Q: What surface does this nanobody cover on its target, a glyoxalase from Pseudomonadota?

The target is: MIGYVTLGTNNYDKAVAFYDALMGEMGAGRFMESDSFVAWATAPDAPSVCVIKPHDGKPATVGNGVMVALHVESPEKVDALYKKVLELGGTDEGEPGERMDGFYAAYFRDLDGNKLNFFAMTSA

The starting nanobody is: QVKLEESGGGSVQTGGSLRLTCAASGRTGSIEFMGWFRQAPGKEREFVSGILLEYGATGYADSVKGRFTISRDNAKNTVDLQMNSLKPEDTAIYYCAAASSFYGAGYAGGYDYWGQGTQVTVSS

Folding the sequences together gives this model.
């Protein structure tokens, strides 16, 4: 259903380096790029996470209540990616742990303050 | 409801250059992504290059990086492929393709509209 999502940045080169490393741990590489936009995907037909310089040229802002949830295959992967986020300079927003209904997640903010999580379903 | 017409194909010696143009007409407002595919005799149609029209973000197959450049003119609804340092293995029918999303754009099945193709022949 979701084809791609864009995350704004005021620090393009740093944001791209952050997502190159983080997306690489998820098996995603750059699919499309310019000097103002990069899209990462795990496959040509997979959804993309994108970083952009704001289209209107004004500073990027964080949308209150916006969060991107990234599905991964296991709680162990959630733990590893959360640790990687902190190593890359991301900010903790909720340590890895079981939530309601077999939902295991960790929450963070990227270098521009955008909120994301990694999650896995534990009902298996 | 979208028509794509390629031009600029032909024959050239190894090391030469050609410029392909794809002109889009019809209800083009929903087109997000345009690209080039090629099909050599006895081979499957393969992705060559594509461009995300709004942002100008580009992607290239590894076999053409550094030699081919894709560009767009949104006012004319055209996309060009500048092909430099041509090799005999670049010989193929080149197809323009268009899609409403860059999601899945590395696969031929992700495109809604196709041109008729233009022959490029590179002799040694």
């Amino acid at each position: 259903m979701i084809g791609y999502v864009t995350l704004g940045t005021n620090n393009y080169d740093k944001a791209v380096a952050f997502y190159d490393a983080l997306m690489g741990e998820m098996g995603a590489g750059r699919f499309m790029e310019s000097d103002s936009f990069v899209a990462w995907a795990t496959a040509p037909d997979a959804p993309s996470v994108c970083v952009i310089k704001p289209h209107d040229g004004k500073p990027a802002t964080v949308g209150n209540g916006v969060m991107v949830a990234l599905h991964v295959e296991s709680p162990e992967k959630v733990d590893a990616l959360y640790k990687k986020v902190l190593e890359l300079g991301g900010t903790d927003e909720g340590e890895p742990g079981e939530r309601m209904d077999g939902f295991y997640a960790a929450y963070f903010r990227d270098l521009d303050g955008n909120k994301l999580n990694f999650f896995a379903m534990t009902s298996a | 409801q979208v028509k794509l017409e390629e031009s600029g194909g032909g024959s050239v010696q190894t090391g030469g250059s050609l410029r392909l143009t794809c002109a889009a007409s019809g209800r083009t407002g929903s087109i997000e992504f345009m690209g080039w595919f090629r099909q050599a005799p006895g081979k499957e149609r393969e992705f060559v290059s594509g461009i995300l029209l709004e942002y100008g973000a580009t992607g290239y197959a590894d076999s053409v990086k550094g030699r081919f450049t894709i560009s767009r003119d949104n006012a004319k609804n055209t996309v060009d492929l500048q092909m430099n340092s041509l090799k005999p293995e670049d010989t193929a029918i080149y197809y323009c393709a268009a899609a409403s999303s860059f999601y899945g754009a590395g696969y031929a099945g992700g495109y809604d509209y196709w041109g008729q193709g233009t022959q490029v022949t590179v002799s040694s």

A: It covers a patch of strands and neighboring loops, where aromatic and other nonpolar side chains lie among charged ones. Every structure and outcome here is a computed prediction, with no experimental check. Positions count along each chain rather than following an antibody scheme, and all mutations are in the binder.

Q: What comes of A to V at position 105 and G to R at position 106, both in the CDR3 loop?

A: The starting design has no reliable placement on the target, so the old contacts are unknown. The modelled interaction is essentially unchanged. The mutant cannot be placed reliably either, and the start remains the current lead.

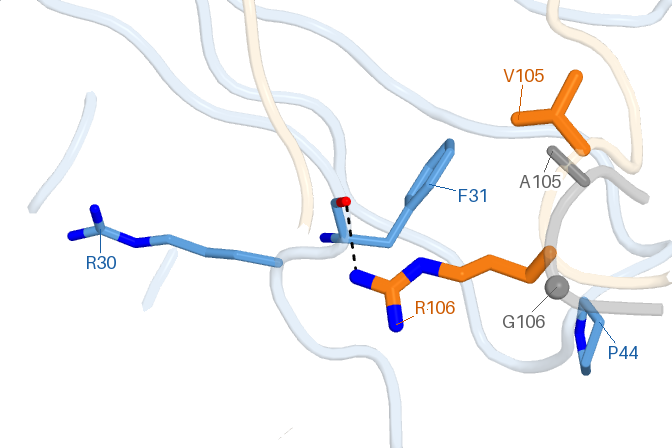
Binder A to V at position 105 and G to R at position 106, with old side chains gray, new ones orange, and target R30, F31 and P44 blue. Here and below, any dashes link polar atoms that lie close in one sampled model; the text counts only contacts that most of the models share.

Q: And A to I at position 57 in CDR2, with Y to K at position 103 in CDR3?

A: Again the original contacts are uncertain. The predicted effect is negative, with no dependable pose to explain why.

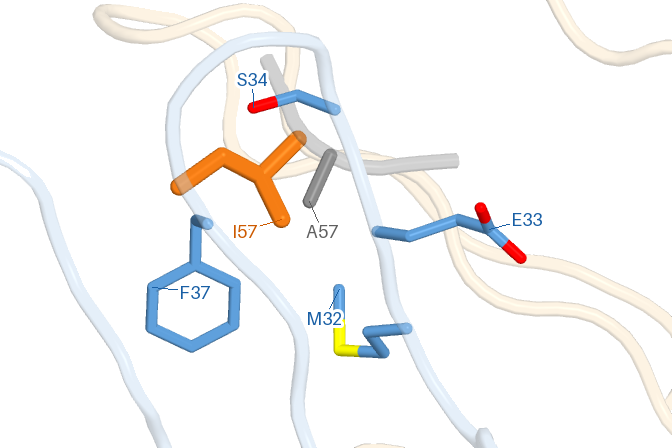
A to I at binder position 57, with target M32, E33, S34 and F37.

Q: How about F to S at position 33 in CDR1 and Y to K at position 55 in CDR2?

A: Neither ring has an assignable partner. Replacing both with polar side chains weakens the modelled interaction, but the pose is too doubtful to supply a reason.

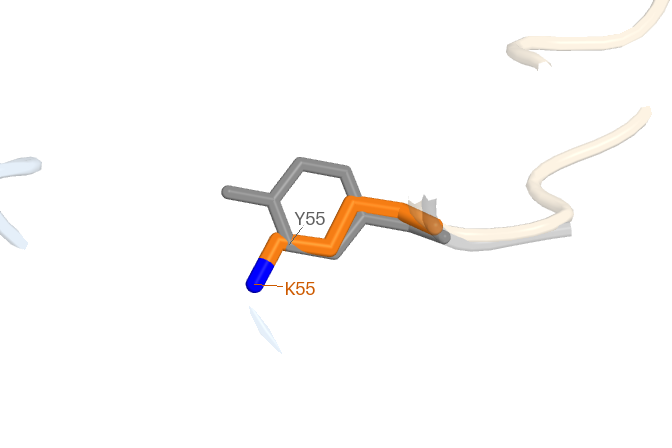
Y to K at binder position 55, with the old binder overlaid on the new pose and no target residue close enough to draw.

Q: What about A to Y at position 57 with Y to V at position 107 in CDR3?

A: What these residues originally touch is unclear. The pair is predicted to be damaging, and the binder's placement stays unresolved.

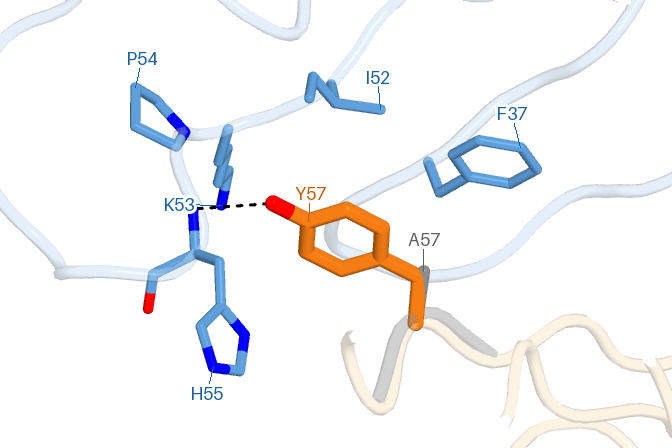
A to Y at binder position 57, with the old binder overlaid on the new pose, and target F37, I52, K53, P54 and H55.

Q: And A to L at position 57 with F to V at position 102 in CDR3?

A: The old contacts are again unknown. The modelled interaction gets weaker, and without a credible pose neither mutation can be blamed.

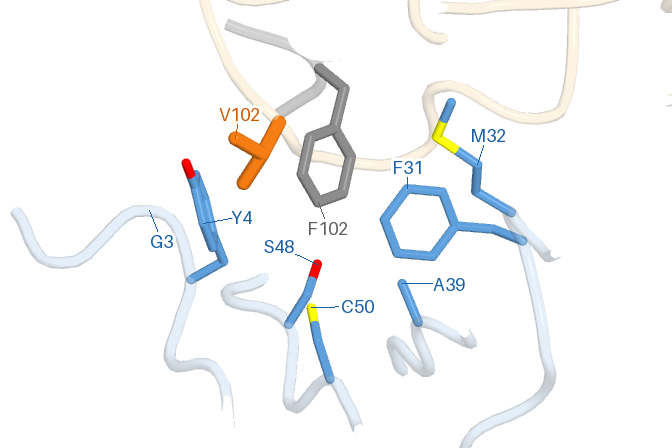
F to V at binder position 102, with target G3, Y4, F31, M32, A39, S48 and C50.

Q: What if G to R at position 106 comes with Y to L at position 107?

A: Neither old residue has an established partner. The predicted effect is positive, and this mutant becomes the current lead. A pose emerges in which R106 lies against target F31 and hydrogen bonds to its backbone, while L107 rests on target loop residues P44 and D45. Arginine offers reach and hydrogen bond donors, and leucine plausibly suits the nonpolar proline ring. R106 brings no gain alongside V105, so L107 or the combination probably matters.

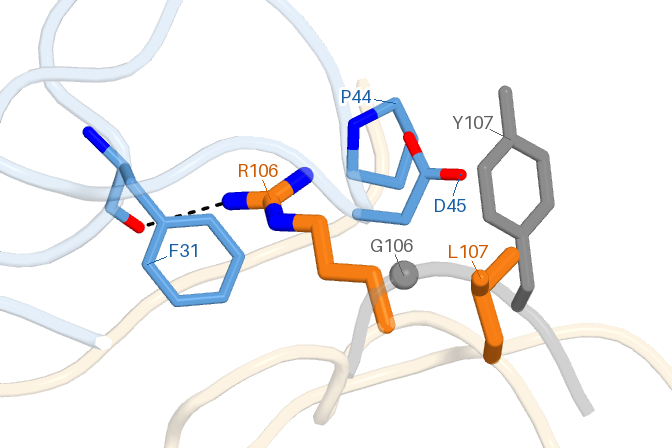
G to R at binder position 106 and Y to L at position 107, with target F31, P44 and D45.

Q: From there, what do F to Y at position 102 and L to N at position 107 do?

A: F102 sits among target Y4, F31, F37 and A39, and L107 against target P44 and D45. The modelled interaction gets far weaker, and the pose becomes unreliable. Both mutations put polar groups where nonpolar packing occurs, so either could be costly.

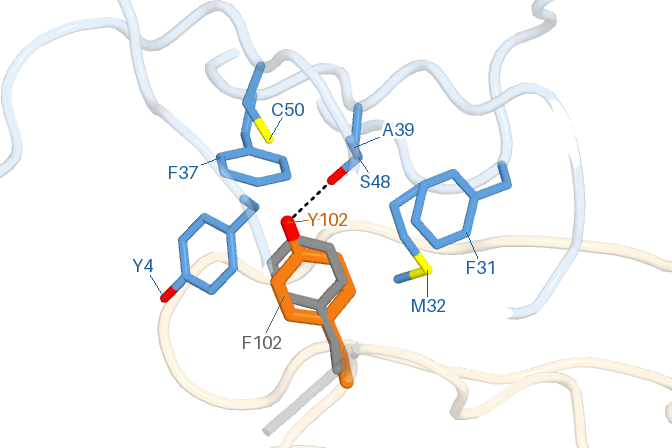
F to Y at binder position 102, with target Y4, F31, M32, F37, A39, S48 and C50.

Q: How do F to W at position 33 and Y to R at position 55 fare?

A: Binder F33 contacts target M32, while Y55 lies against target F37, I52 and H55. The pair is predicted to be damaging. No trustworthy pose remains; perhaps tryptophan is too bulky, or arginine's charge suits that largely nonpolar patch poorly.

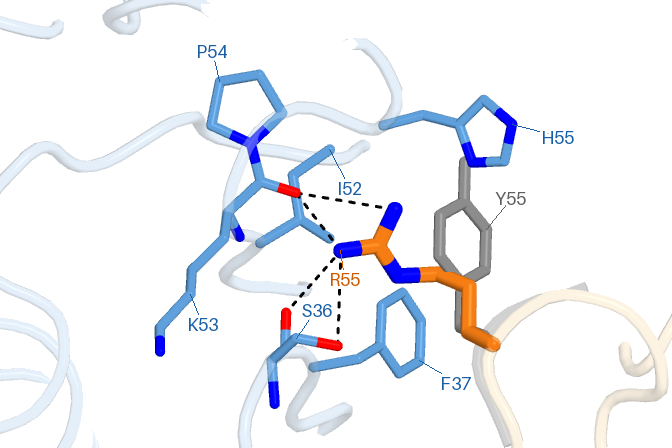
Y to R at binder position 55, with target S36, F37, I52, K53, P54 and H55.

Q: And F to Y at position 33 with A to M at position 57?

A: Both old residues touch target M32, and A57 also meets target E33 and F37. The predicted effect is strongly negative, and the placement turns uncertain. Methionine may overfill a space that fits alanine, though tyrosine's hydroxyl could also contribute.

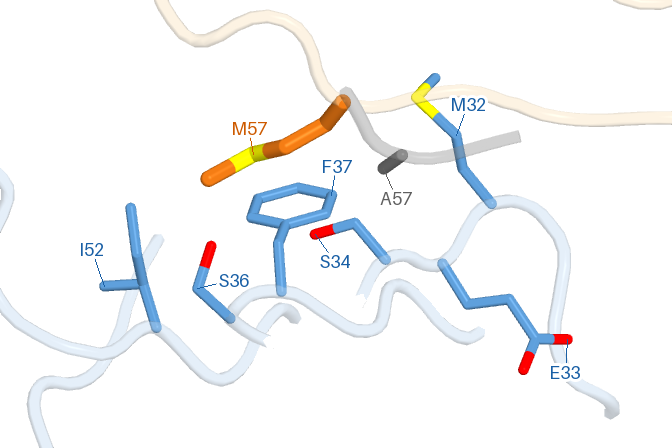
A to M at binder position 57, with target M32, E33, S34, S36, F37 and I52.

Q: What about E to D at position 32 in CDR1 and G to A at position 110 in CDR3?

A: Binder E32 hydrogen bonds to target Y4, and G110 has no lasting contact. The pair is predicted to be tolerated, and the current lead stays. Neither new residue holds a target contact, and binder Y103 stops packing against target D45, suggesting that these interactions are dispensable.

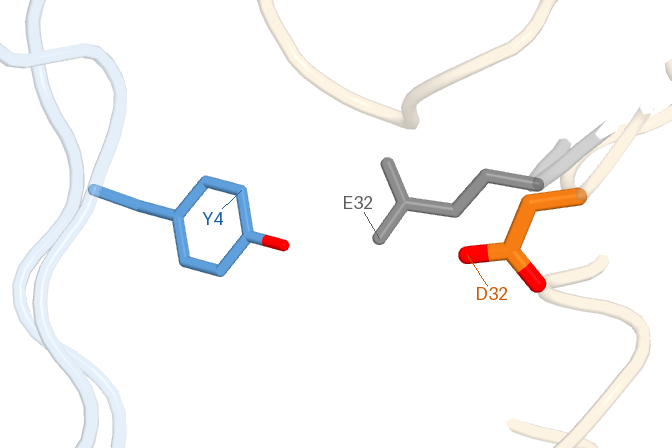
E to D at binder position 32, with target Y4.

Q: In CDR2, what follows from G to T at position 56 and T to A at position 58?

A: G56 grazes target E33 and S34, and T58 shares a backbone-to-backbone hydrogen bond with target E33. The modelled interaction holds about level, so neither mutation is kept. T56 brushes target S34, and Y55 loses its packing on target H55. A58 retains the hydrogen bond, which needs no side chain atoms.

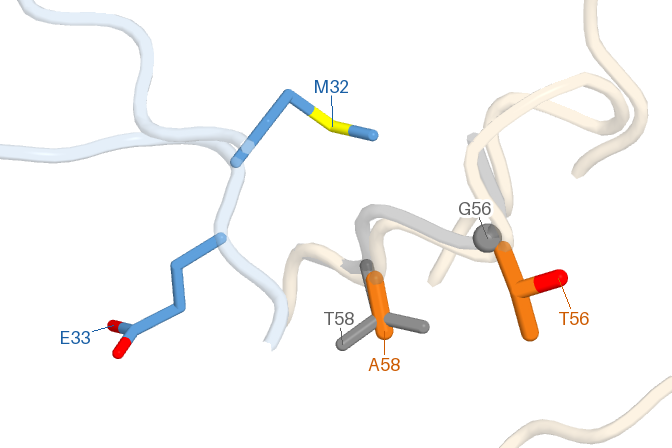
G to T at binder position 56 and T to A at position 58, with target M32 and E33.

Q: What happens with A to V at position 105 and G to A at position 110 together?

A: A105 only skims target F31, and G110 has no regular partner. The modelled interaction gets stronger, making this the current lead. Neither new residue steadily touches the target, but R106 moves its hydrogen bond from the backbone of target F31 to that of A43, and Y103 loses its packing on target D45. The added bulk may reshape or stiffen CDR3. Each mutation also appears in a neutral pair, so neither earns sole credit.

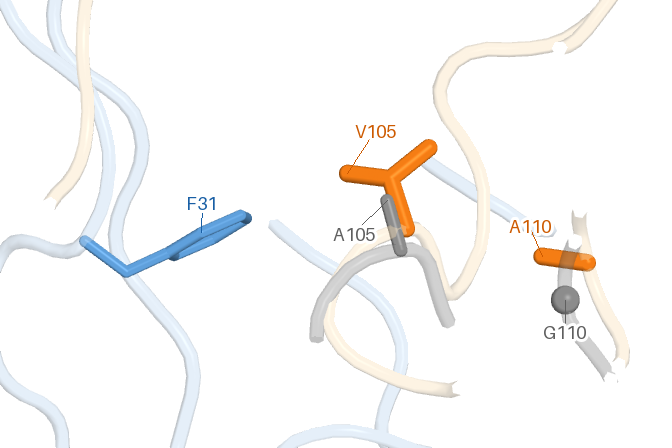
A to V at binder position 105 and G to A at position 110, with target F31.

Q: And I to L at position 51 in CDR2, with G to R at position 109 in CDR3?

A: I51 lightly touches target M32, while G109 makes no persistent contact. This mutant is predicted to be advantageous and takes over as the current lead. L51 still grazes M32, and R109 just reaches target D45. Binder Y55 gains a backbone hydrogen bond to target S34 but loses its packing on target I52. That bond, or a positive charge near D45, might account for the gain.

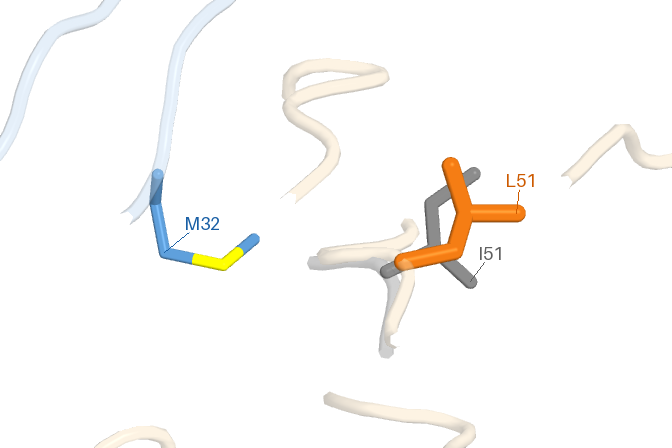
I to L at binder position 51, with target M32.

Q: What about R to W at position 106 with R to G at position 109?

A: R106 lies along target F31 and P44 and hydrogen bonds to the A43 backbone; R109 brushes target D45. The predicted effect is negative. W106 keeps the packing without the bond, G109 has no steady contact, and binder E54 loses its hydrogen bond to target H55. The lost bonds or the removal of two positive charges could be responsible.

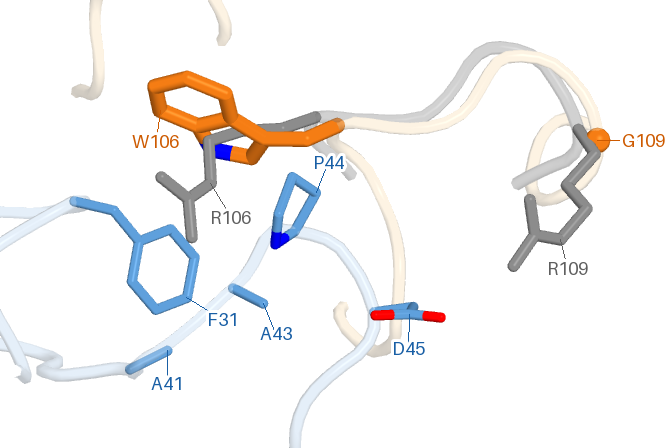
R to W at binder position 106 and R to G at position 109, with target F31, A41, A43, P44 and D45.

Q: How do L to H at position 51 and Y to Q at position 55 turn out?

A: L51 grazes target M32, while Y55 rests on target F37 and bonds through its backbone to target S34. The predicted effect is about neutral, leaving the current lead in place. Both replacements preserve those contacts, so a ring at position 55 seems unnecessary here.

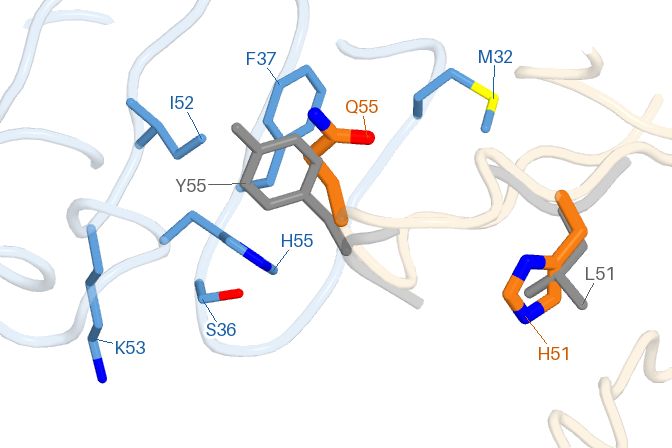
L to H at binder position 51 and Y to Q at position 55, with target M32, S36, F37, I52, K53 and H55.

Q: And E to S at position 54 in CDR2, with Y to R at position 103?

A: E54 packs against and hydrogen bonds to target H55. Y103 covers target G3 and bonds to the D45 backbone. The pair is predicted to be severely damaging. S54 scarcely reaches H55, whereas R103 keeps tyrosine's contacts and adds a bond to the backbone of target I2. Binder R109 even gains a salt bridge to D45. Losing the hold on H55 or the tyrosine ring may outweigh these additions.

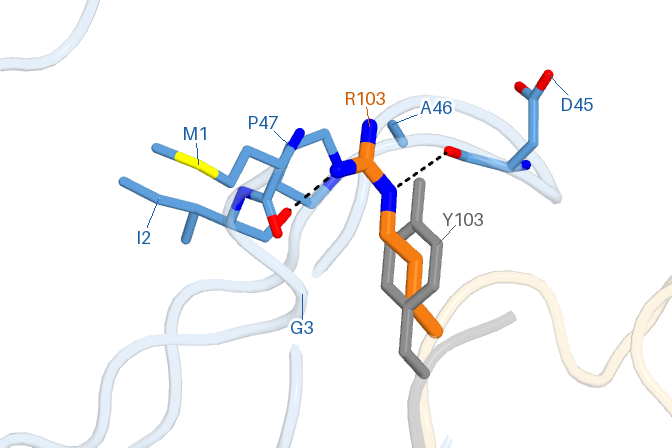
Y to R at binder position 103, with target M1, I2, G3, D45, A46 and P47.

Q: In CDR1, what do G to D at position 29 and F to V at position 33 do?

A: G29 has no stable contact, and F33 leans on target M32. The modelled interaction gets stronger, and both mutations enter the current lead. Neither new residue stays in touch with the target, but F102 now reaches target C50, and V105 settles against target F31 and M32. A smaller nonpolar residue at 33 may give CDR3 room. That fits the losses in mutants carrying larger tryptophan and tyrosine or polar serine, although none isolates this position.

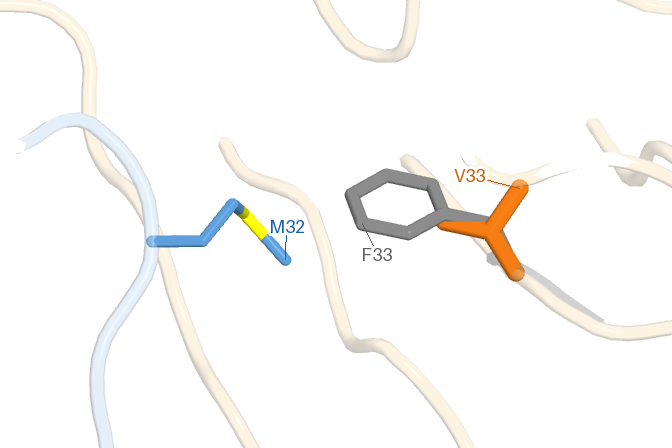
F to V at binder position 33, with target M32.

Q: What about Y to F at position 55 and L to F at position 107?

A: Y55 now contacts target F37, I52 and H55, with its backbone bonded to target S34; L107 rests on target P44 and D45. The modelled interaction gets much weaker, leaving no dependable pose. A rigid ring may fit poorly at 107, or position 55 may need the polar tip that tyrosine and glutamine share.

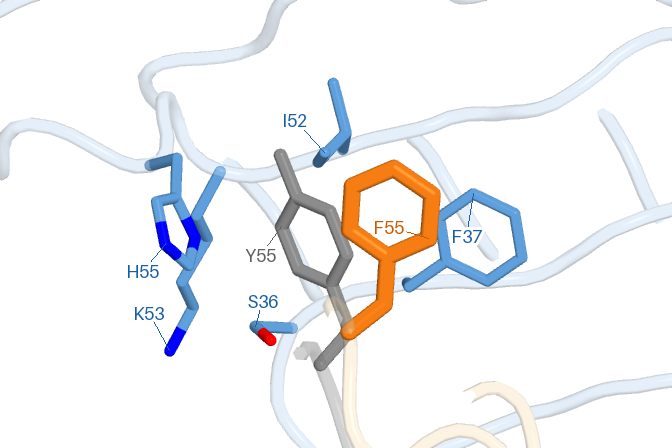
Y to F at binder position 55, with target S36, F37, I52, K53 and H55.

Q: Which design comes out best overall?

A: The current lead does, carrying D29, V33, L51, V105, R106, L107, R109 and A110. Its modelled interaction is far stronger than the start's, though confidence in the interface is moderate.

Its sequence is: QVKLEESGGGSVQTGGSLRLTCAASGRTDSIEVMGWFRQAPGKEREFVSGLLLEYGATGYADSVKGRFTISRDNAKNTVDLQMNSLKPEDTAIYYCAAASSFYGVRLARAYDYWGQGTQVTVSS

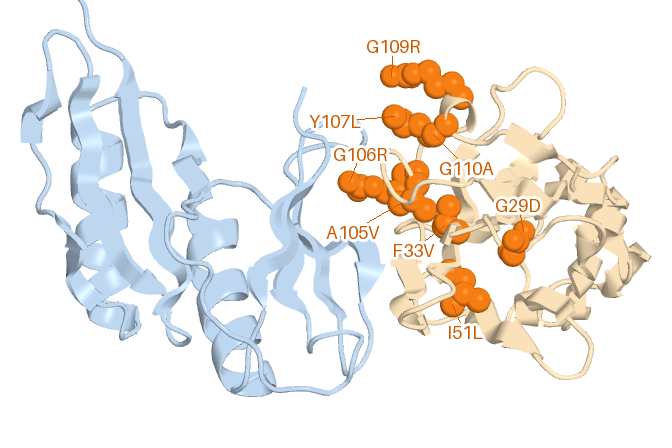
The whole final complex, with the target pale blue, the binder pale orange and side chains that differ from the start as orange spheres.

Q: So what does this target want from a binder?

A: The predictions favor a nonpolar center, with binder F102 among target Y4, F31, M32, F37 and C50, flanked by binder L52, V105 and a small A57. Along the target loop from A43 to D45, they favor leucine at 107 and side chains that both pack and hydrogen bond, Y103 and R106. In CDR2, they favor E54 bonding to target H55, tyrosine or glutamine at 55 against target F37, and backbone bonds from 55 and 58 to target S34 and E33. A compact nonpolar residue appears to suit binder position 33.

The mutations come in pairs, so individual blame is tentative, but the predictions disfavor extra bulk at 33 or 57, valine or tyrosine at 102, serine at 54, a positive charge at 55 or 103, tryptophan at 106, and asparagine or an aromatic ring at 107.